# Editing a Minibinder Against a Putative DNA Glycosylase

The target is a putative 3-methyladenine DNA glycosylase from Pseudomonadota.

Target sequence: MRRSKTAAPWPGTIVPRAFFNRMATEVAPQLLNKILAAADGRAGRIVEVEAYAGALDPAAHTYRGKTPRNATMFGPPGHFYVYFTYGMHWCCNCVCGPDGAGTGVLIRALEPLHGLEQMRAARPPRTRDRDLCRGPARLTQAMGIGGAQDGVDLVGARDGFAIVDDGMAPPADLAGGPRIGIRVGQDLPWRWSVPGNRYVSGAVPRI

Starting binder: SRFERRPRQFRELLAEQGFENVPRDTIVELMFDLSDALEEAGVEPEDLNLGNVLFYRDEDGDVAVAYRDPDGRIFRAR

All structures and binding outcomes here come from computational prediction, not from measurement.

## Step 1

What does F10L+F32M+R78K do to the binder? Its F10, in helix 1, rests on target M88. Its F32, in helix 2, meets target H89, R123, A137, R138 and Q141, and its terminal R78 sits near the like-charged target R134.

Prediction: The combination is harmful, and the starting design remains the incumbent. No reliable binding mode emerges. Removing both aromatic rings may cost nonpolar contact.

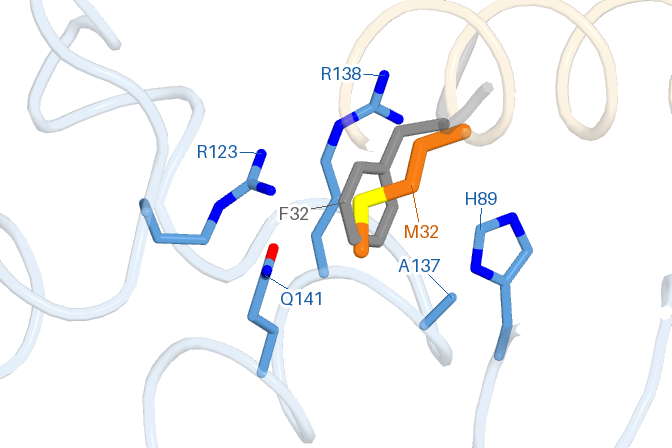
F32M beside target H89, R123, A137, R138 and Q141, with the old side chain gray, the new one orange and target residues blue. These views use one predicted model apiece and draw its polar contacts as dashes; the text goes by what most predictions agree on, which may be fewer bonds.

## Step 2

How does D25W+F32V+D33W fare? In helix 2, D25 touches target P125, F32 lies against the target patch around A137, and D33 forms a salt bridge with target R138.

Prediction: This is very harmful, leaving the placement uncertain. Tryptophan cannot replace the charge pairing at 33, which may contribute.

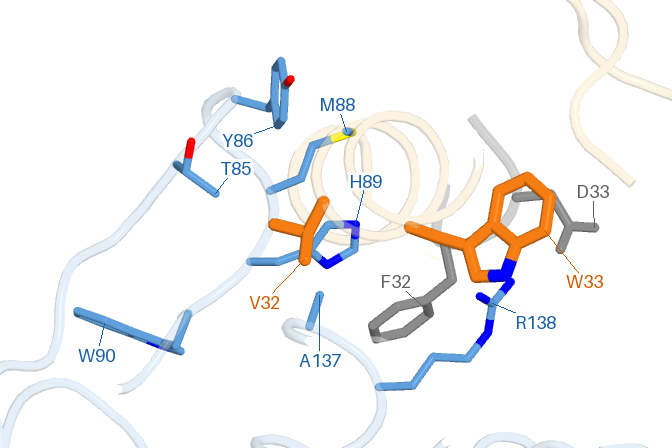
D33W and F32V, laid onto the incumbent's pose, near target M88, H89, A137 and R138.

## Step 3

What about V28H+E44Q+L48V? V28, in helix 2, contacts target P124. In the binder's loop, E44 lies along target R183 and hydrogen-bonds to its backbone, while L48 leans on target Y86.

Prediction: The edits are harmful together. With no dependable model of the complex, contacts cannot show which is responsible.

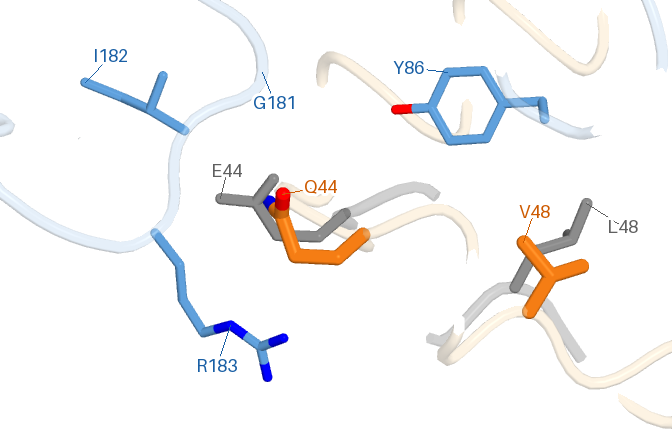
E44Q and L48V with target Y86, G181, I182 and R183.

## Step 4

Where does E29I+S35L+E39K lead? Along helix 2, E29 touches target P124, and S35 grazes target Y86, M88 and H89. E39 pairs with target R108, rests on I180 and G181, and shares a backbone hydrogen bond with G181.

Prediction: Great harm is expected, and the binder finds no convincing position. Lysine probably repels target R108, and leucine may crowd position 35.

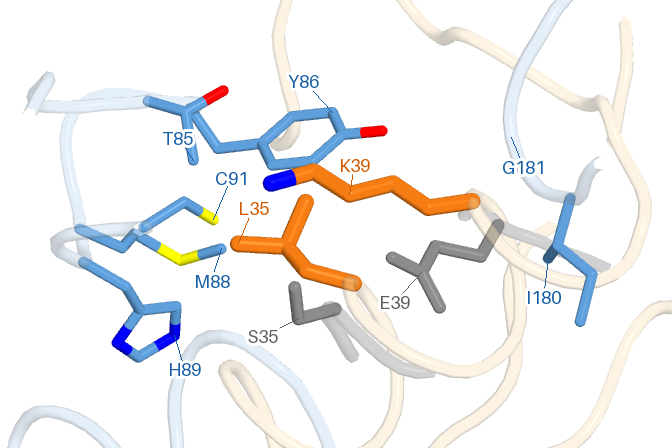
E39K and S35L, laid onto the incumbent's pose, near target Y86, M88, H89, I180 and G181.

## Step 5

Suppose the edits are E29I+P45F+R78V? E29 contacts target P124, the loop residue P45 sits against target Y86, and R78 is close to target R134.

Prediction: The set is strongly harmful, with no trustworthy pose. Any relief of repulsion at 78 seems outweighed, perhaps because replacing proline disturbs the loop.

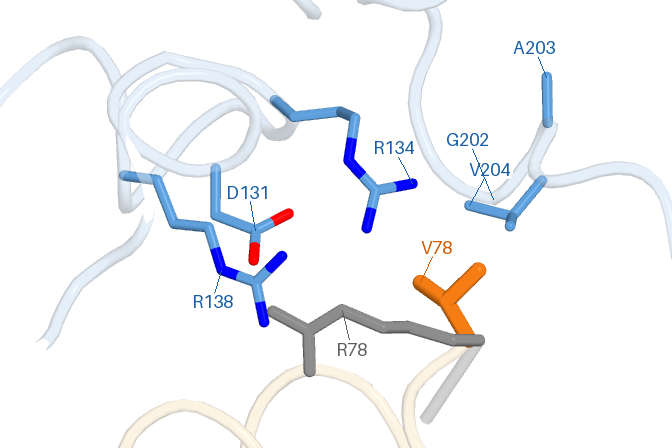
R78V with target D131, R134, R138 and V204.

## Step 6

What follows from R6G+F32G+E39Q? R6, in helix 1, hydrogen-bonds to the backbone of target Y86 and touches M88. F32 covers target A137 and its neighbors, and E39 pairs with target R108.

Prediction: The result is severely harmful, and the docking is unresolved. Glycines strip away side chains and tend to loosen helices, while glutamine lacks the charge for a salt bridge.

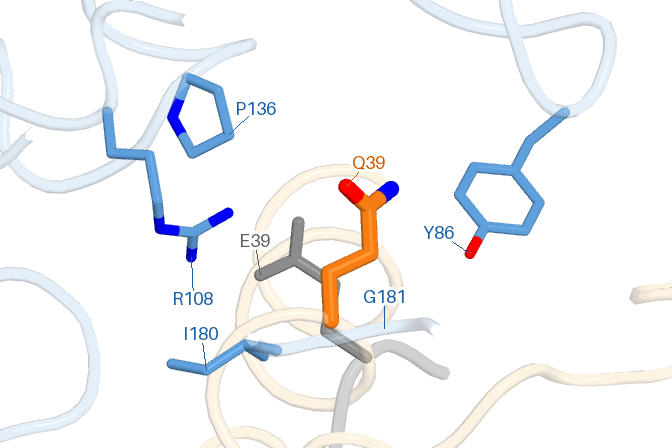
E39Q, laid onto the incumbent's pose, near target Y86, R108, I180 and G181.

## Step 7

What happens with V28Y+F32S+E39Y? These helix 2 positions meet target P124, the patch around A137, and R108, respectively.

Prediction: The trio is very harmful and yields no credible complex. Losing both the nonpolar bulk at 32 and the acid at 39 is a plausible cause.

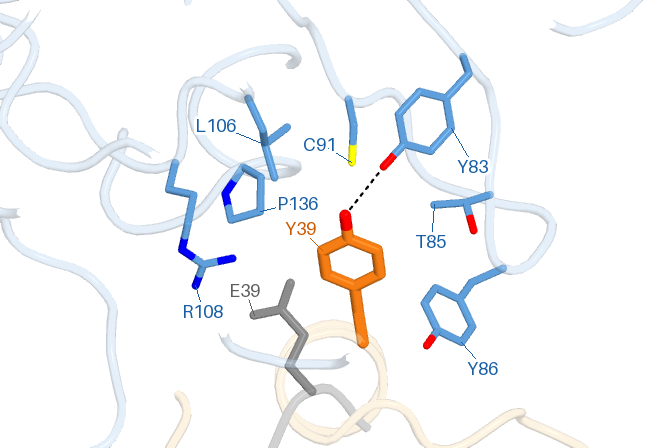
E39Y among target T85, Y86, R108 and P136.

## Step 8

How does the loop respond to G42R+E44Q? G42 only brushes target I182 and R183, while E44 contacts R183 and hydrogen-bonds to its backbone.

Prediction: The pair is helpful and becomes the incumbent. R42 reaches target G181, I182 and Q186, hydrogen-bonding to the I182 backbone. Q44 stays against R183 but now bonds to the G181 backbone. Long polar side chains seem to suit this target loop, though neither edit is isolated.

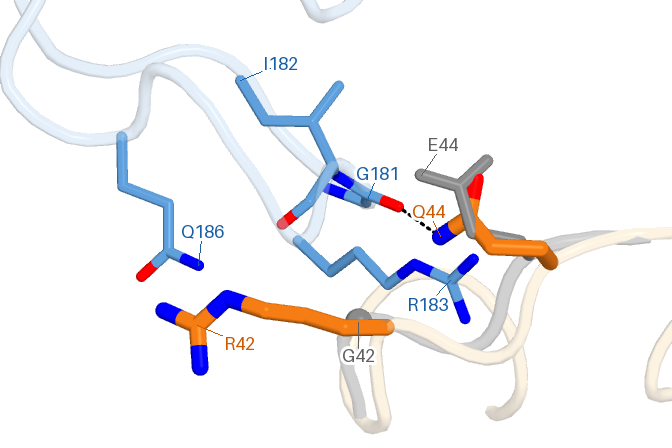
G42R and E44Q with target G181, I182, R183 and Q186.

## Step 9

What comes of D25S+L38V+L48A? D25 touches target P125, and both leucines, in helix 2 and the loop, lie against target Y86.

Prediction: These edits are highly harmful, and the binder's position becomes doubtful. Shortening both leucines may leave the tyrosine poorly supported.

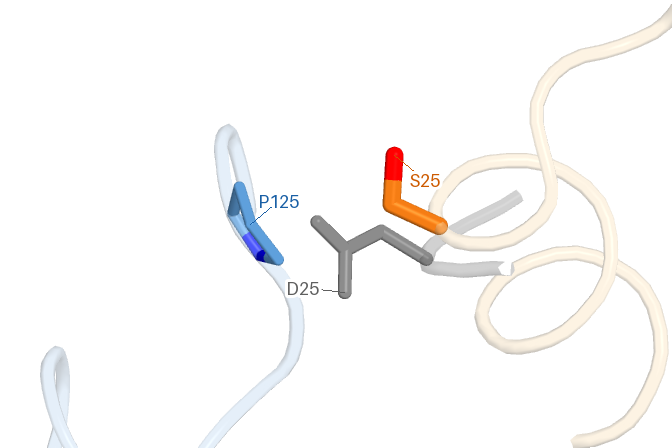
D25S beside target P125.

## Step 10

And F32L+R42K+Q44K? F32 spans target H89, R123, A137, R138 and Q141. R42 and Q44 hydrogen-bond to the backbones of target I182 and G181.

Prediction: The change is harmless but brings no gain, so the incumbent stays. L32 keeps only target A137 and R138. K42 lies along target G181 to R183 with a backbone hydrogen bond to R183, K44 grazes target Y86, and binder D47 loses its salt bridge to R183. The contacts do not explain why these losses cost so little.

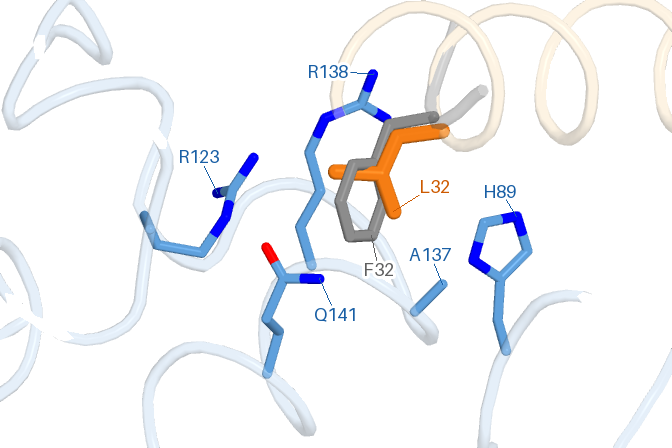
F32L with target H89, R123, A137, R138 and Q141.

## Step 11

What is the effect of R6M+L38V+P45S? R6 hydrogen-bonds to the target Y86 backbone and touches M88, while L38 and P45 both rest against Y86.

Prediction: Overall, it is harmful. M6 contacts target G87 and M88 but loses the hydrogen bond. V38 and S45 still touch Y86, and S45 bonds to its backbone, apparently without making up for the arginine, the larger leucine or the rigid proline.

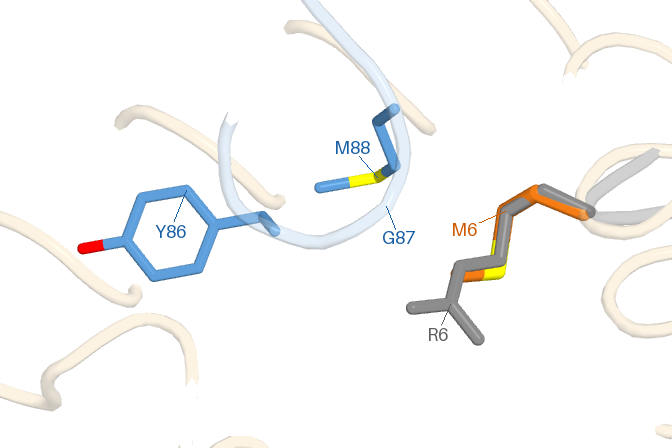
R6M beside target Y86, G87 and M88.

## Step 12

How about F32W+E39D+R78Q? F32 occupies the patch around target A137, E39 meets target R108 and I180, and R78 now skims target S201 and G202.

Prediction: The variant is very harmful, with no settled binding mode. Tryptophan may be too large, or aspartate too short, even though ring and charge are preserved.

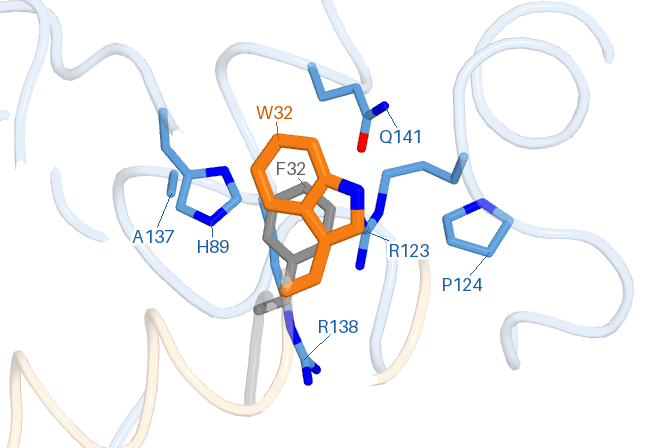
F32W among target H89, R123, A137, R138 and Q141.

## Step 13

What does R2E+R5E+S35A bring? R2 and R5, in helix 1, make no lasting target contact, and S35 lightly touches target Y86, M88 and H89.

Prediction: This is very helpful, and all three edits join the incumbent. The glutamates make no lasting contact either, and A35 just grazes target M88 and H89. Binder R6 gains target G87 and binder D25 gains P124, while binder R42 no longer rests on I182. These shifts hardly explain the gain. Added negative charge may suit the arginine-rich target, and alanine may steady helix 2.

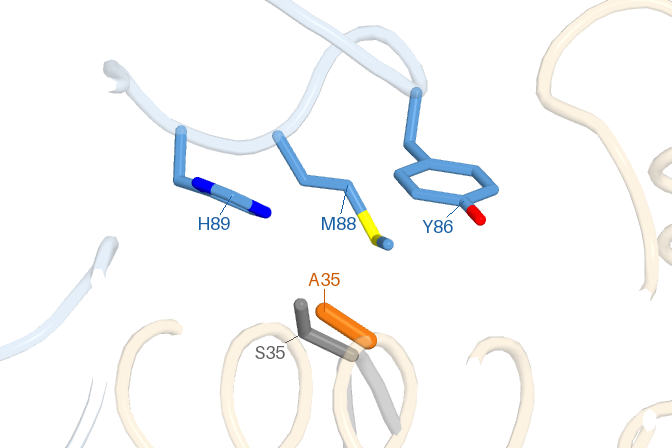
S35A near target Y86, M88 and H89.

## Step 14

What should we expect from F3L+F32V+E39D? F3, in helix 1, lies on target F84 and W90. F32 now meets target H89, A137, R138 and Q141, and E39 meets target R108, I180 and G181.

Prediction: The edits are strongly harmful. L3 keeps its partners, V32 keeps only A137 and R138, and D39 retains the salt bridge and I180 but loses G181. Binder E29 also loses a salt bridge to target R138. Shorter side chains may fit more loosely, although leucine at 32 had equally narrow contacts in step 10 without harm.

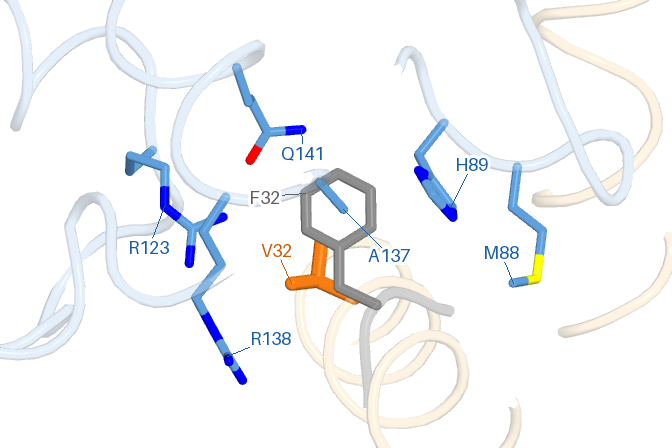
F32V with target H89, A137, R138 and Q141.

## Step 15

How does D25Q+R42N+E46K turn out? D25 touches target P124 and P125, R42 contacts target G181 and Q186, and the loop residue E46 brushes target R183.

Prediction: Taken together, they are very harmful. Q25 keeps both prolines, N42 has only a hydrogen bond to the G181 backbone, and K46 puts a positive charge near R183. Repulsion and the shorter reach at 42 are likely contributors.

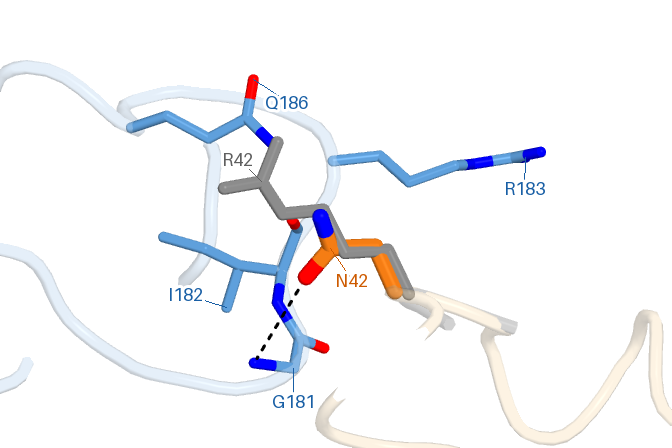
R42N with target G181, I182, R183 and Q186.

## Step 16

What happens under M31Y+L34F+Q44T? M31 and L34, in helix 2, both press against target M88. Q44 bonds to the target G181 backbone and touches R183.

Prediction: The outcome is severely harmful, and no reliable pose is found. The new rings may overcrowd M88.

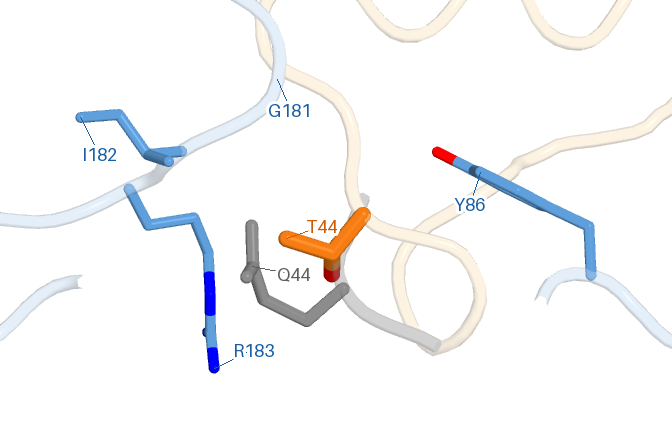
Q44T near target Y86, G181, I182 and R183.

## Step 17

Where does F10L+Q44H leave the design? F10 rests on target M88, and Q44 links to target G181 and R183.

Prediction: The pair is highly harmful. L10 loses steady contact, and H44 keeps R183 but not the hydrogen bond. Binder E29 trades its salt bridge to target R138 for contact with P124, and binder F32 leaves target H89. Since step 10 tolerates losing the bond at 44, suspicion leans toward F10L, though it is never tested alone.

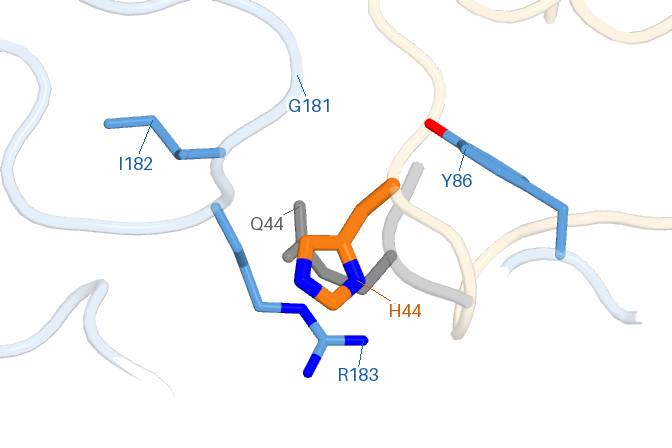
Q44H near target Y86, G181, I182 and R183.

## Step 18

What about R6V+D36E? R6 hydrogen-bonds to the target Y86 backbone and touches G87 and M88. D36, in helix 2, pairs with target R138.

Prediction: These are very harmful, leaving the complex uncertain. Valine's side chain cannot hydrogen-bond, and the longer glutamate may misplace its charge.

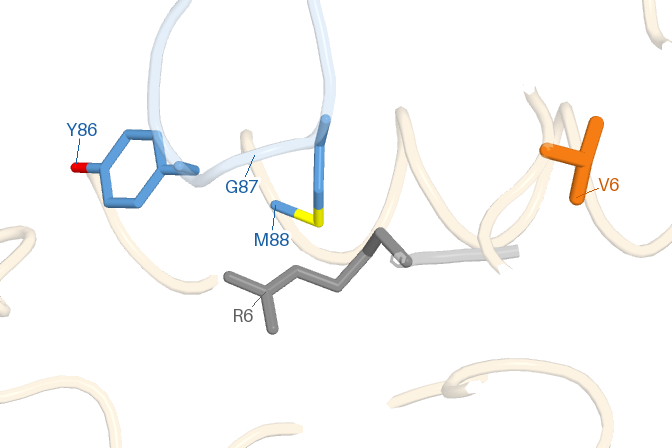
R6V, laid onto the incumbent's pose, beside target Y86, G87 and M88.

## What the target wants

The best design is the incumbent from step 13, carrying R2E+R5E+S35A+G42R+E44Q. It is predicted to bind far better than the start, with a confidently modelled interface.

Final binder: SEFEERPRQFRELLAEQGFENVPRDTIVELMFDLADALEEARVQPEDLNLGNVLFYRDEDGDVAVAYRDPDGRIFRAR

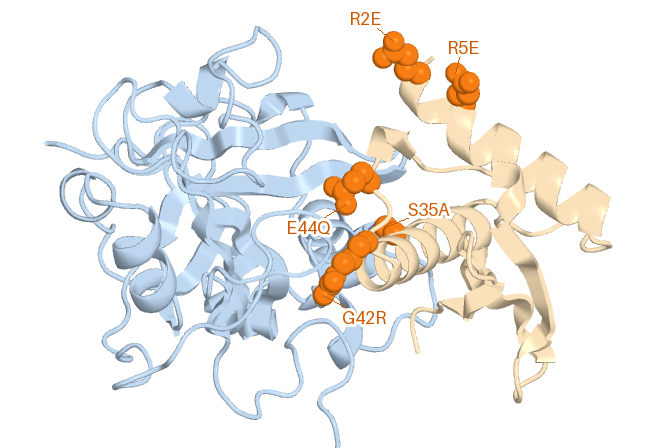
The final complex, with the target pale blue, the binder pale orange and side chains that differ from the start as orange spheres.

The predictions favor nonpolar cover for target F84 to W90. Binder F3 meets F84 and W90; binder F10, M31 and L34 surround M88; and binder L38 and P45 support Y86, whose backbone bonds to binder R6. Binder F32 covers target A137 and its neighbors, with leucine tolerated in one combination.

They also favor acids facing the target's arginines: binder E29, D33 and D36 at R138, E39 at R108, and D47 at R183. The best design adds glutamates at 2 and 5, a small alanine at 35, and long polar side chains at 42 and 44.

Because edits always come in groups, the cautions are inferences. The predictions disfavor replacing R6 or E39, shrinking F10 or L38, putting very small or very large residues at 32, crowding target M88 with extra rings, and placing lysine at 39 or 46, beside target arginines.